Q: The target is a rhodanese-related sulfurtransferase from Lachnoclostridium: MSLITIAAKDLMKYIGENSVLIDLREESEYKEGHIPGAVNIVYKGVNETIIDYPKDMVLIFCCDRGNSSLLLGRHYSSLGYKVINVYGGFRAYRGEITVD

The starting design is an 84-residue minibinder: NNFFGNLTEEELDEIQDELWELLMFIQDNEISPAIRQFLFRYVRRQLKEFKEMFKEAPEENEEDYELIINLLETIIEHLEEQAQ

Predicted complex (target, then binder):
Amino acid sequence: MSLITIAAKDLMKYIGENSVLIDLREESEYKEGHIPGAVNIVYKGVNETIIDYPKDMVLIFCCDRGNSSLLLGRHYSSLGYKVINVYGGFRAYRGEITVD
Amino acid sequence: NNFFGNLTEEELDEIQDELWELLMFIQDNEISPAIRQFLFRYVRRQLKEFKEMFKEAPEENEEDYELIINLLETIIEHLEEQAQ
Repeated sequence: MSLITIAAKDLMKYIGENSVLIDLREESEYKEGHIPGAVNIVYKGVNETIIDYPKDMVLIFCCDRGNSSLLLGRHYSSLGYKVINVYGGFRAYRGEITVD
Repeated sequence: NNFFGNLTEEELDEIQDELWELLMFIQDNEISPAIRQFLFRYVRRQLKEFKEMFKEAPEENEEDYELIINLLETIIEHLEEQAQ
């Protein structure tokens, strides 16, 4: 299985040039503060949330508490993606926050 | 048979945290075959019980039960992968 779960405190160790950090929260939550470098793709459901990145890119999913990211991560890993899920989601993250 | 039919939000949060930690432990460690078989039986039993509780869960707790079920299913998948 190409799905791993990591602690939010370790997130920055996994961000690299061939990875994308995807914030699955609502747009309003993202705009109020998000992890630097995160792209917002709002979770719409497992089959309705479309990720259009190359399969060789590592997908790092982060949501509010971890449920959406784990569901979507299981789905995209079954499609051949390498997926990282962030335990505890944005609520567990204690690092730098941006509003950009 | 489900004594946990009315779990509190605090109890649900604690269970979620324990399952997240178990998932990462299984992911990061090689588990002996004996312990892996024990965990398979334990986690499958918990999955069955939580699916029954979910059928009657209050609407405000549905997401908590969904996450617990999702975690239990993911743990089973990781245990199966280790067994190969």

How does it sit on the target?

A: All structures and binding effects described here are computed, not measured. The binder uses its first and third helices. On the first, W20 and M24 lie against target T5 and Y87, and Q27 hydrogen-bonds to the backbone of target T5. On the third, L71 and T74 rest against target L70. Salt bridges join binder D13 and D64 to target R65, and binder E73 and E77 to target R74. This design is the initial baseline.

Q: What happens with L67M, E77A and E81K, in the binder's third helix?

A: The modelled interaction gets much weaker. Methionine meets target N67 as leucine does, but alanine gives up both the salt bridge to target R74 and contact with target M1. Lysine stays against M1 without the glutamate's hydrogen bond to its backbone. These lost polar contacts plausibly contribute.

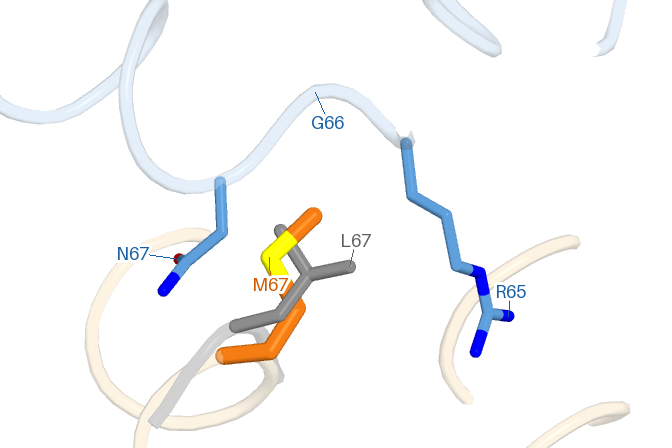
L67M beside target R65, G66 and N67, with the old side chain gray, the new one orange and target residues blue. Each close-up shows one of several predicted models, with close polar atoms joined by dashes; a bond that most other predictions lack is treated as absent in the text.

Q: What about L67K with N70L?

A: The pair is computed to be strongly unfavorable. In the baseline, binder L67 touches target N67, and binder N70 hydrogen-bonds to target N67 and R74. A leucine side chain cannot make those bonds, which may matter, but the variant has no reliable placement to inspect.

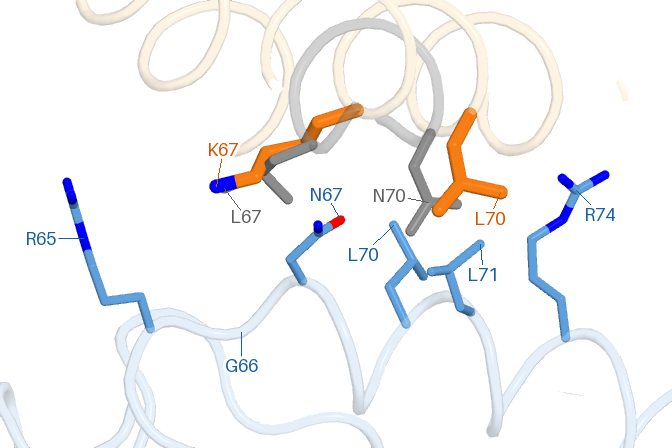
N70L and L67K near target N67, L70, L71 and R74.

Q: And Q27L with H78F?

A: The modelled interaction weakens greatly. The original glutamine and histidine hydrogen-bond to the target backbone at T5 and L3, respectively. Neither nonpolar replacement can do so, though where this variant would sit is uncertain.

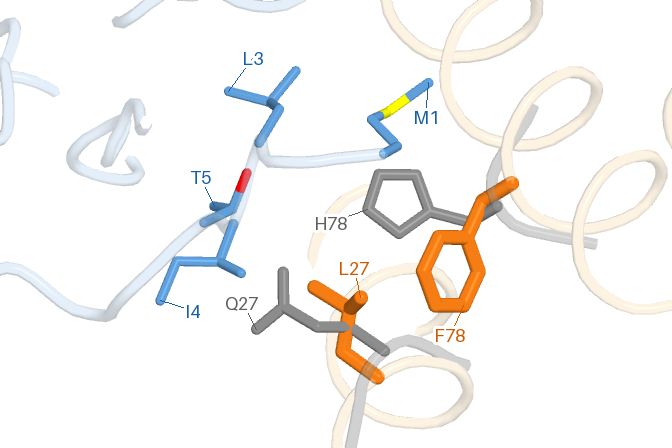
Q27L and H78F, laid onto the earlier design's pose, near target M1, L3, I4 and T5.

Q: How does a round of E63F, L67V and H78W fare?

A: The modelled interaction gets stronger, and all three changes enter the baseline. Where glutamate only grazes target N67, phenylalanine lies against target N67 and L71. Valine also reaches both. Tryptophan trades the backbone hydrogen bond for contact with target I4.

Elsewhere, binder Q16 and W20 gain hydrogen bonds to target N67, and binder M24 reaches target A7, while binder N70 loses hydrogen bonding to target N67 and contact with target L70. Better nonpolar coverage of target L71 may help, but no change can be credited alone.

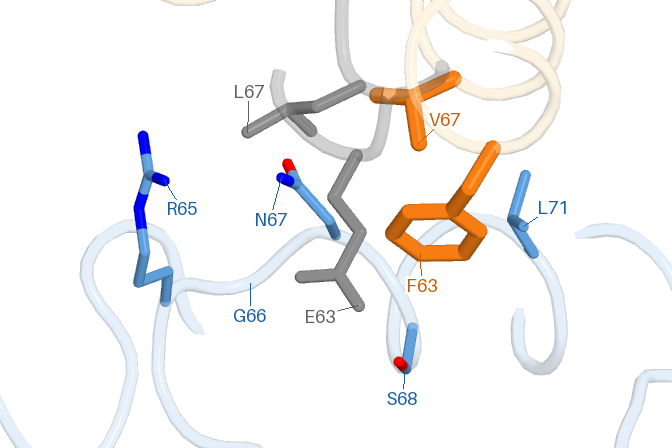
L67V and E63F near target N67, S68 and L71.

Q: What do D17K and E66D do to that baseline?

A: They are computed to be highly unfavorable, with no dependable bound arrangement. Beforehand, binder D17 just brushes target Y87, and binder E66 rests on target L71. Aspartate may be too short for the latter contact, and lysine may be unwelcome near the positive target R65.

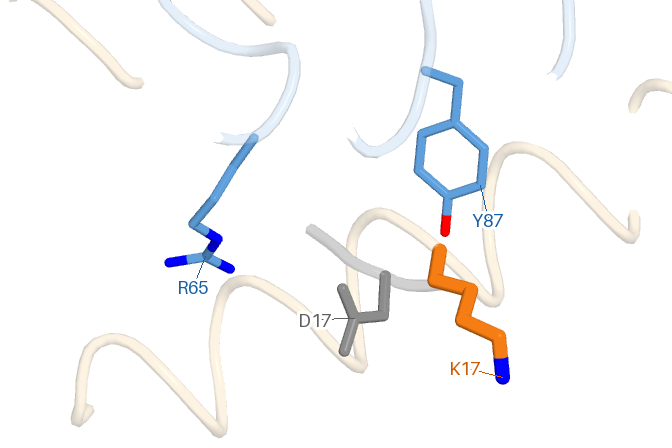
D17K, laid onto the earlier design's pose, near target R65 and Y87.

Q: How about Q27N and E66F?

A: The modelled interaction becomes far weaker, and the new contacts cannot be assigned. Asparagine retains glutamine's amide but is a carbon shorter, so it might miss the backbone of target T5. Phenylalanine also puts a rigid ring where a flexible glutamate meets target L71. Either could be responsible.

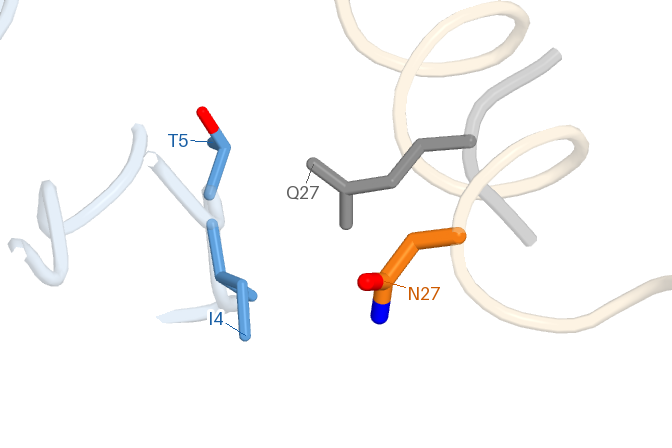
Q27N beside target I4 and T5.

Q: What comes of V67Y, N70F and E73D?

A: This round is computed to be very unfavorable. In the baseline, binder V67 and N70 both touch target L71, and binder N70 and E73 make polar contacts with target R74. The large rings could crowd this patch, and the shorter acid could miss its salt bridge, but the predicted placement is too uncertain to tell.

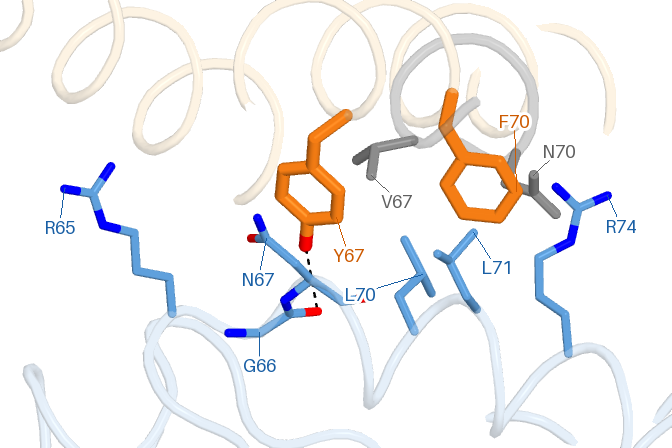
V67Y and N70F near target N67, L70, L71 and R74.

Q: And Q16Y, M24Y and V67I together?

A: The modelled interaction is much weaker, leaving no trustworthy pose. Binder M24 normally fits among target T5, I6, A7 and Y87, where tyrosine may adapt less well than flexible methionine. The round also replaces the glutamine that hydrogen-bonds to target N67 and enlarges the valine beside target L71, so the cause stays open.

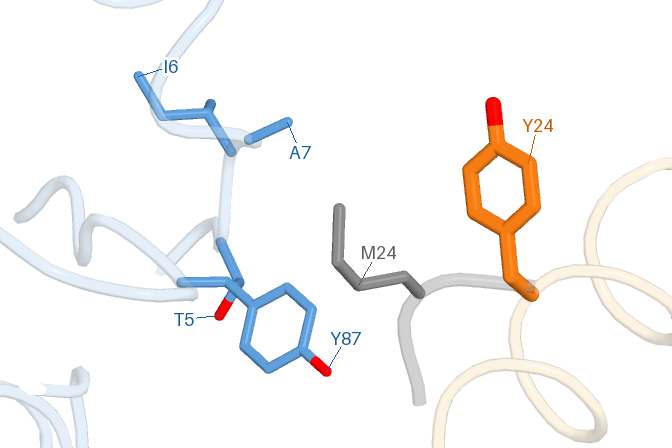
M24Y, laid onto the earlier design's pose, among target T5, I6, A7 and Y87.

Q: What is the result of Q27E, E66K and T74E?

A: They are computed to be strongly unfavorable, and the binder's position is unresolved. Glutamate lacks the amide donor that binder Q27 can offer the backbone of target T5, while lysine reverses the charge beside target L71. Binder T74 hydrogen-bonds to target R74, and although an acid could attract that arginine, it may sit poorly near target L3 and L70.

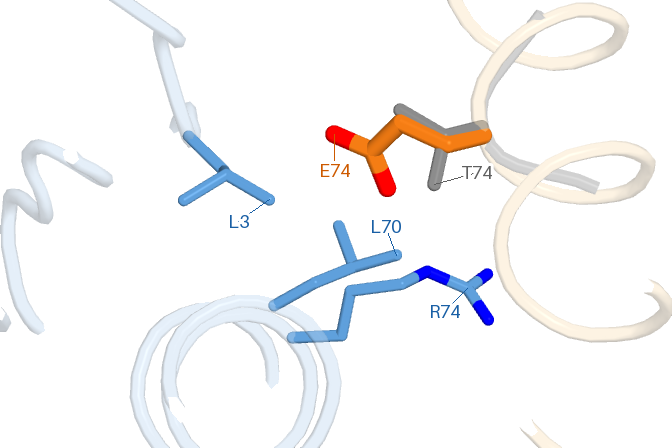
T74E, laid onto the earlier design's pose, near target L3, L70 and R74.

Q: How do E66D, E73G and E77L turn out?

A: The modelled interaction weakens sharply. Binder positions 73 and 77 lose their salt bridges to target R74: glycine scarcely reaches it, and leucine contacts target M1 instead. Aspartate retains little contact with target L71, and binder M24 loses target A7. Removing the arginine's acidic partners is a likely cost, and glycine may also loosen the helix.

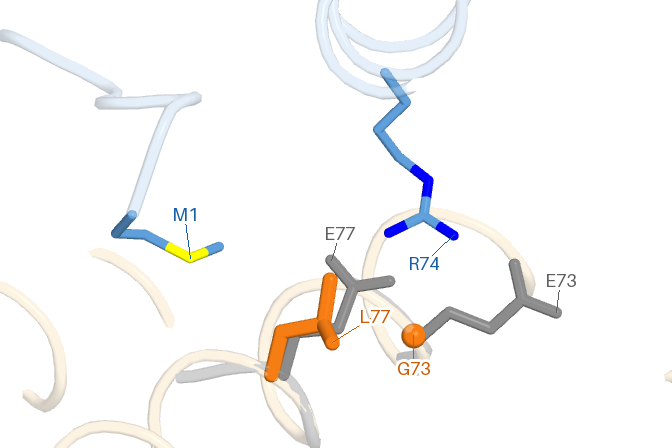
E77L and E73G beside target M1 and R74.

Q: What about W20F with F54K?

A: The pair is computed to be favorable and joins the baseline. Phenylalanine keeps tryptophan's contacts with target T5, L70 and Y87, while giving up target G66 and the hydrogen bond to target N67. Binder D17 gains a hydrogen bond to target Y87, and binder F63 reaches target S68. The smaller ring may let its neighbors settle closer. Binder position 54, in the second helix, has no lasting target contact either way, so contacts cannot explain any part it plays.

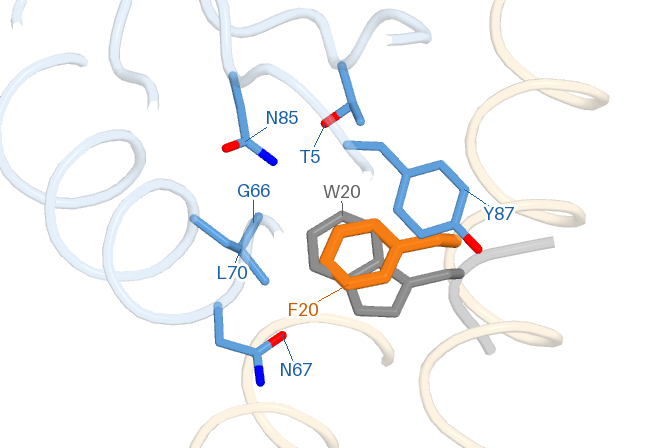
W20F among target T5, G66, N67, L70 and Y87.

Q: And Q16I with T74L?

A: The modelled interaction strengthens, and both changes are carried forward. Leucine replaces threonine's hydrogen bond to target R74 with close contact against target L3, L70 and R74, and binder E73 now also leans on that arginine. Isoleucine loses glutamine's hydrogen bond to target N67, and binder E81 loses its bond to the backbone of target M1. Filling the nonpolar patch plausibly outweighs these losses, although the changes are not tested separately.

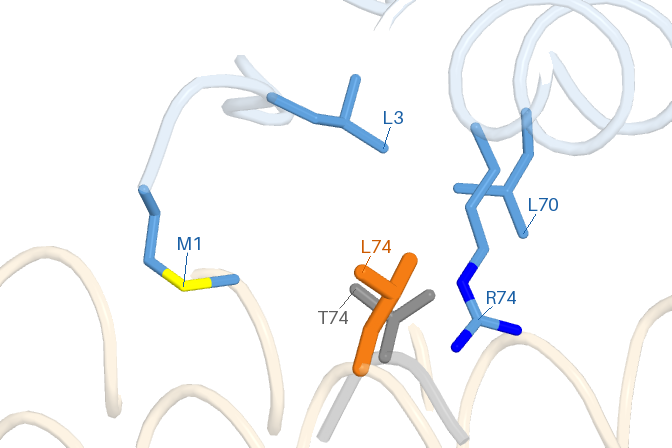
T74L near target M1, L3, L70 and R74.

Q: What follows from F20Q and E73A?

A: A much weaker modelled interaction. Glutamine keeps the ring's contact with target Y87 but not with target T5 or L70. Alanine forfeits the salt bridge and nearly all contact with target R74. Lost nonpolar coverage and lost charge pairing could both contribute.

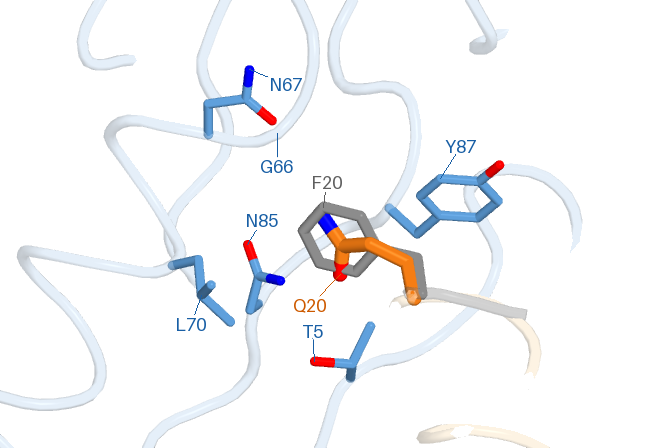
F20Q near target T5, L70 and Y87.

Q: How does F20I with F63Y compare with the baseline?

A: It is computed to be far less favorable. Isoleucine also retains only target Y87, and binder L74 loses target L70. Tyrosine stays against target N67 and L71 and adds hydrogen bonds to target S68, without rescuing the pair. This suggests that binder position 20 needs a ring's shape and reach as well as hydrophobicity, though the tyrosine may carry its own cost.

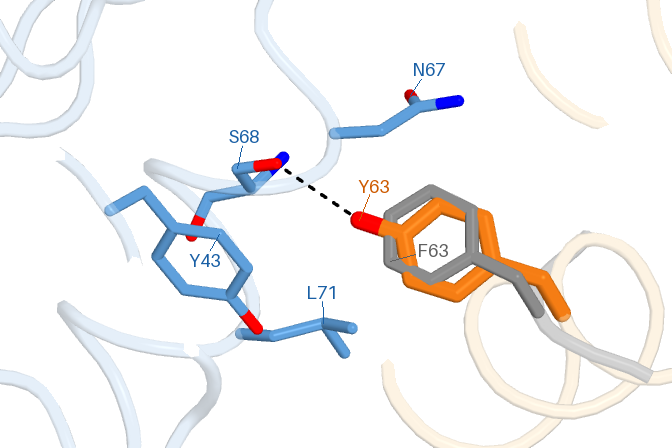
F63Y near target Y43, N67, S68 and L71.

Q: What happens with D17Q and V67R?

A: The modelled interaction gets far weaker. Glutamine loses aspartate's hydrogen bond to target Y87. Arginine gains one to target N67 but drops valine's contact with target L71. The salt bridge from binder D13 to target R65 also goes, as do binder F63's contact with target S68 and binder L74's with target L70. A long, charged side chain here may unsettle the wider interface.

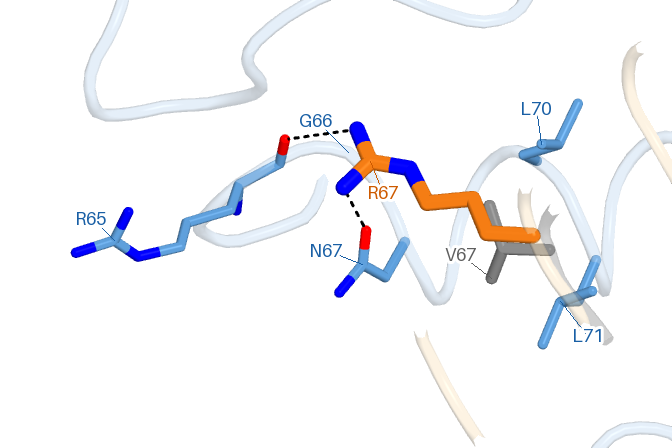
V67R near target R65, N67, L70 and L71.

Q: And D13S with E21K?

A: The modelled interaction is essentially unchanged, so the baseline stays. Serine gives up the salt bridge to target R65, while binder position 21 only skims target Y87 with either charge. That bridge appears dispensable, perhaps because water competes for the charges, unless the lysine compensates.

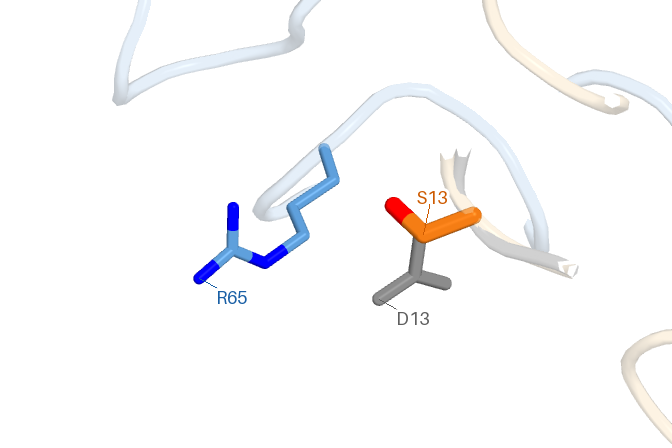
D13S beside target R65.

Q: Which design is best overall?

A: The one carrying Q16I, W20F, F54K, E63F, L67V, T74L and H78W. Its modelled interaction is far stronger than the starting design's, and its interface is predicted with confidence: NNFFGNLTEEELDEIIDELFELLMFIQDNEISPAIRQFLFRYVRRQLKEFKEMKKEAPEENEFDYEVIINLLELIIEWLEEQAQ

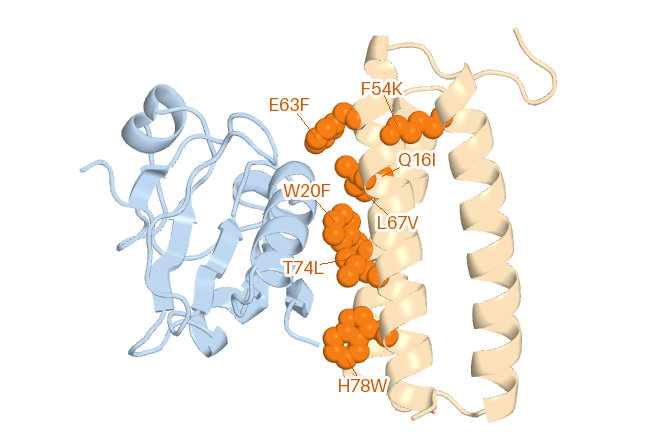
The whole final complex, with the target pale blue, the binder pale orange and side chains that differ from the start as orange spheres.

Q: What does this target want from a binder?

A: The predictions favor nonpolar side chains that fit its surface: phenylalanine at binder position 20 and methionine at 24 against target T5 and Y87, phenylalanine at 63 and compact valine at 67 against target N67 and L71, leucine at 74 against target L3 and L70, and tryptophan at 78 against target M1 and I4. They also favor keeping binder Q27 on the backbone of target T5, binder D17 beside target Y87, binder E66 against target L71, and binder N70, E73 and E77 around target R74.

Since the changes come in groups, each preference is an inference. On the binder, the predictions disfavor combinations that remove the ring at 20, put bulky residues at 67 or 70, add charge at 67 or 74, replace Q27, or shorten or remove the glutamates facing target R74.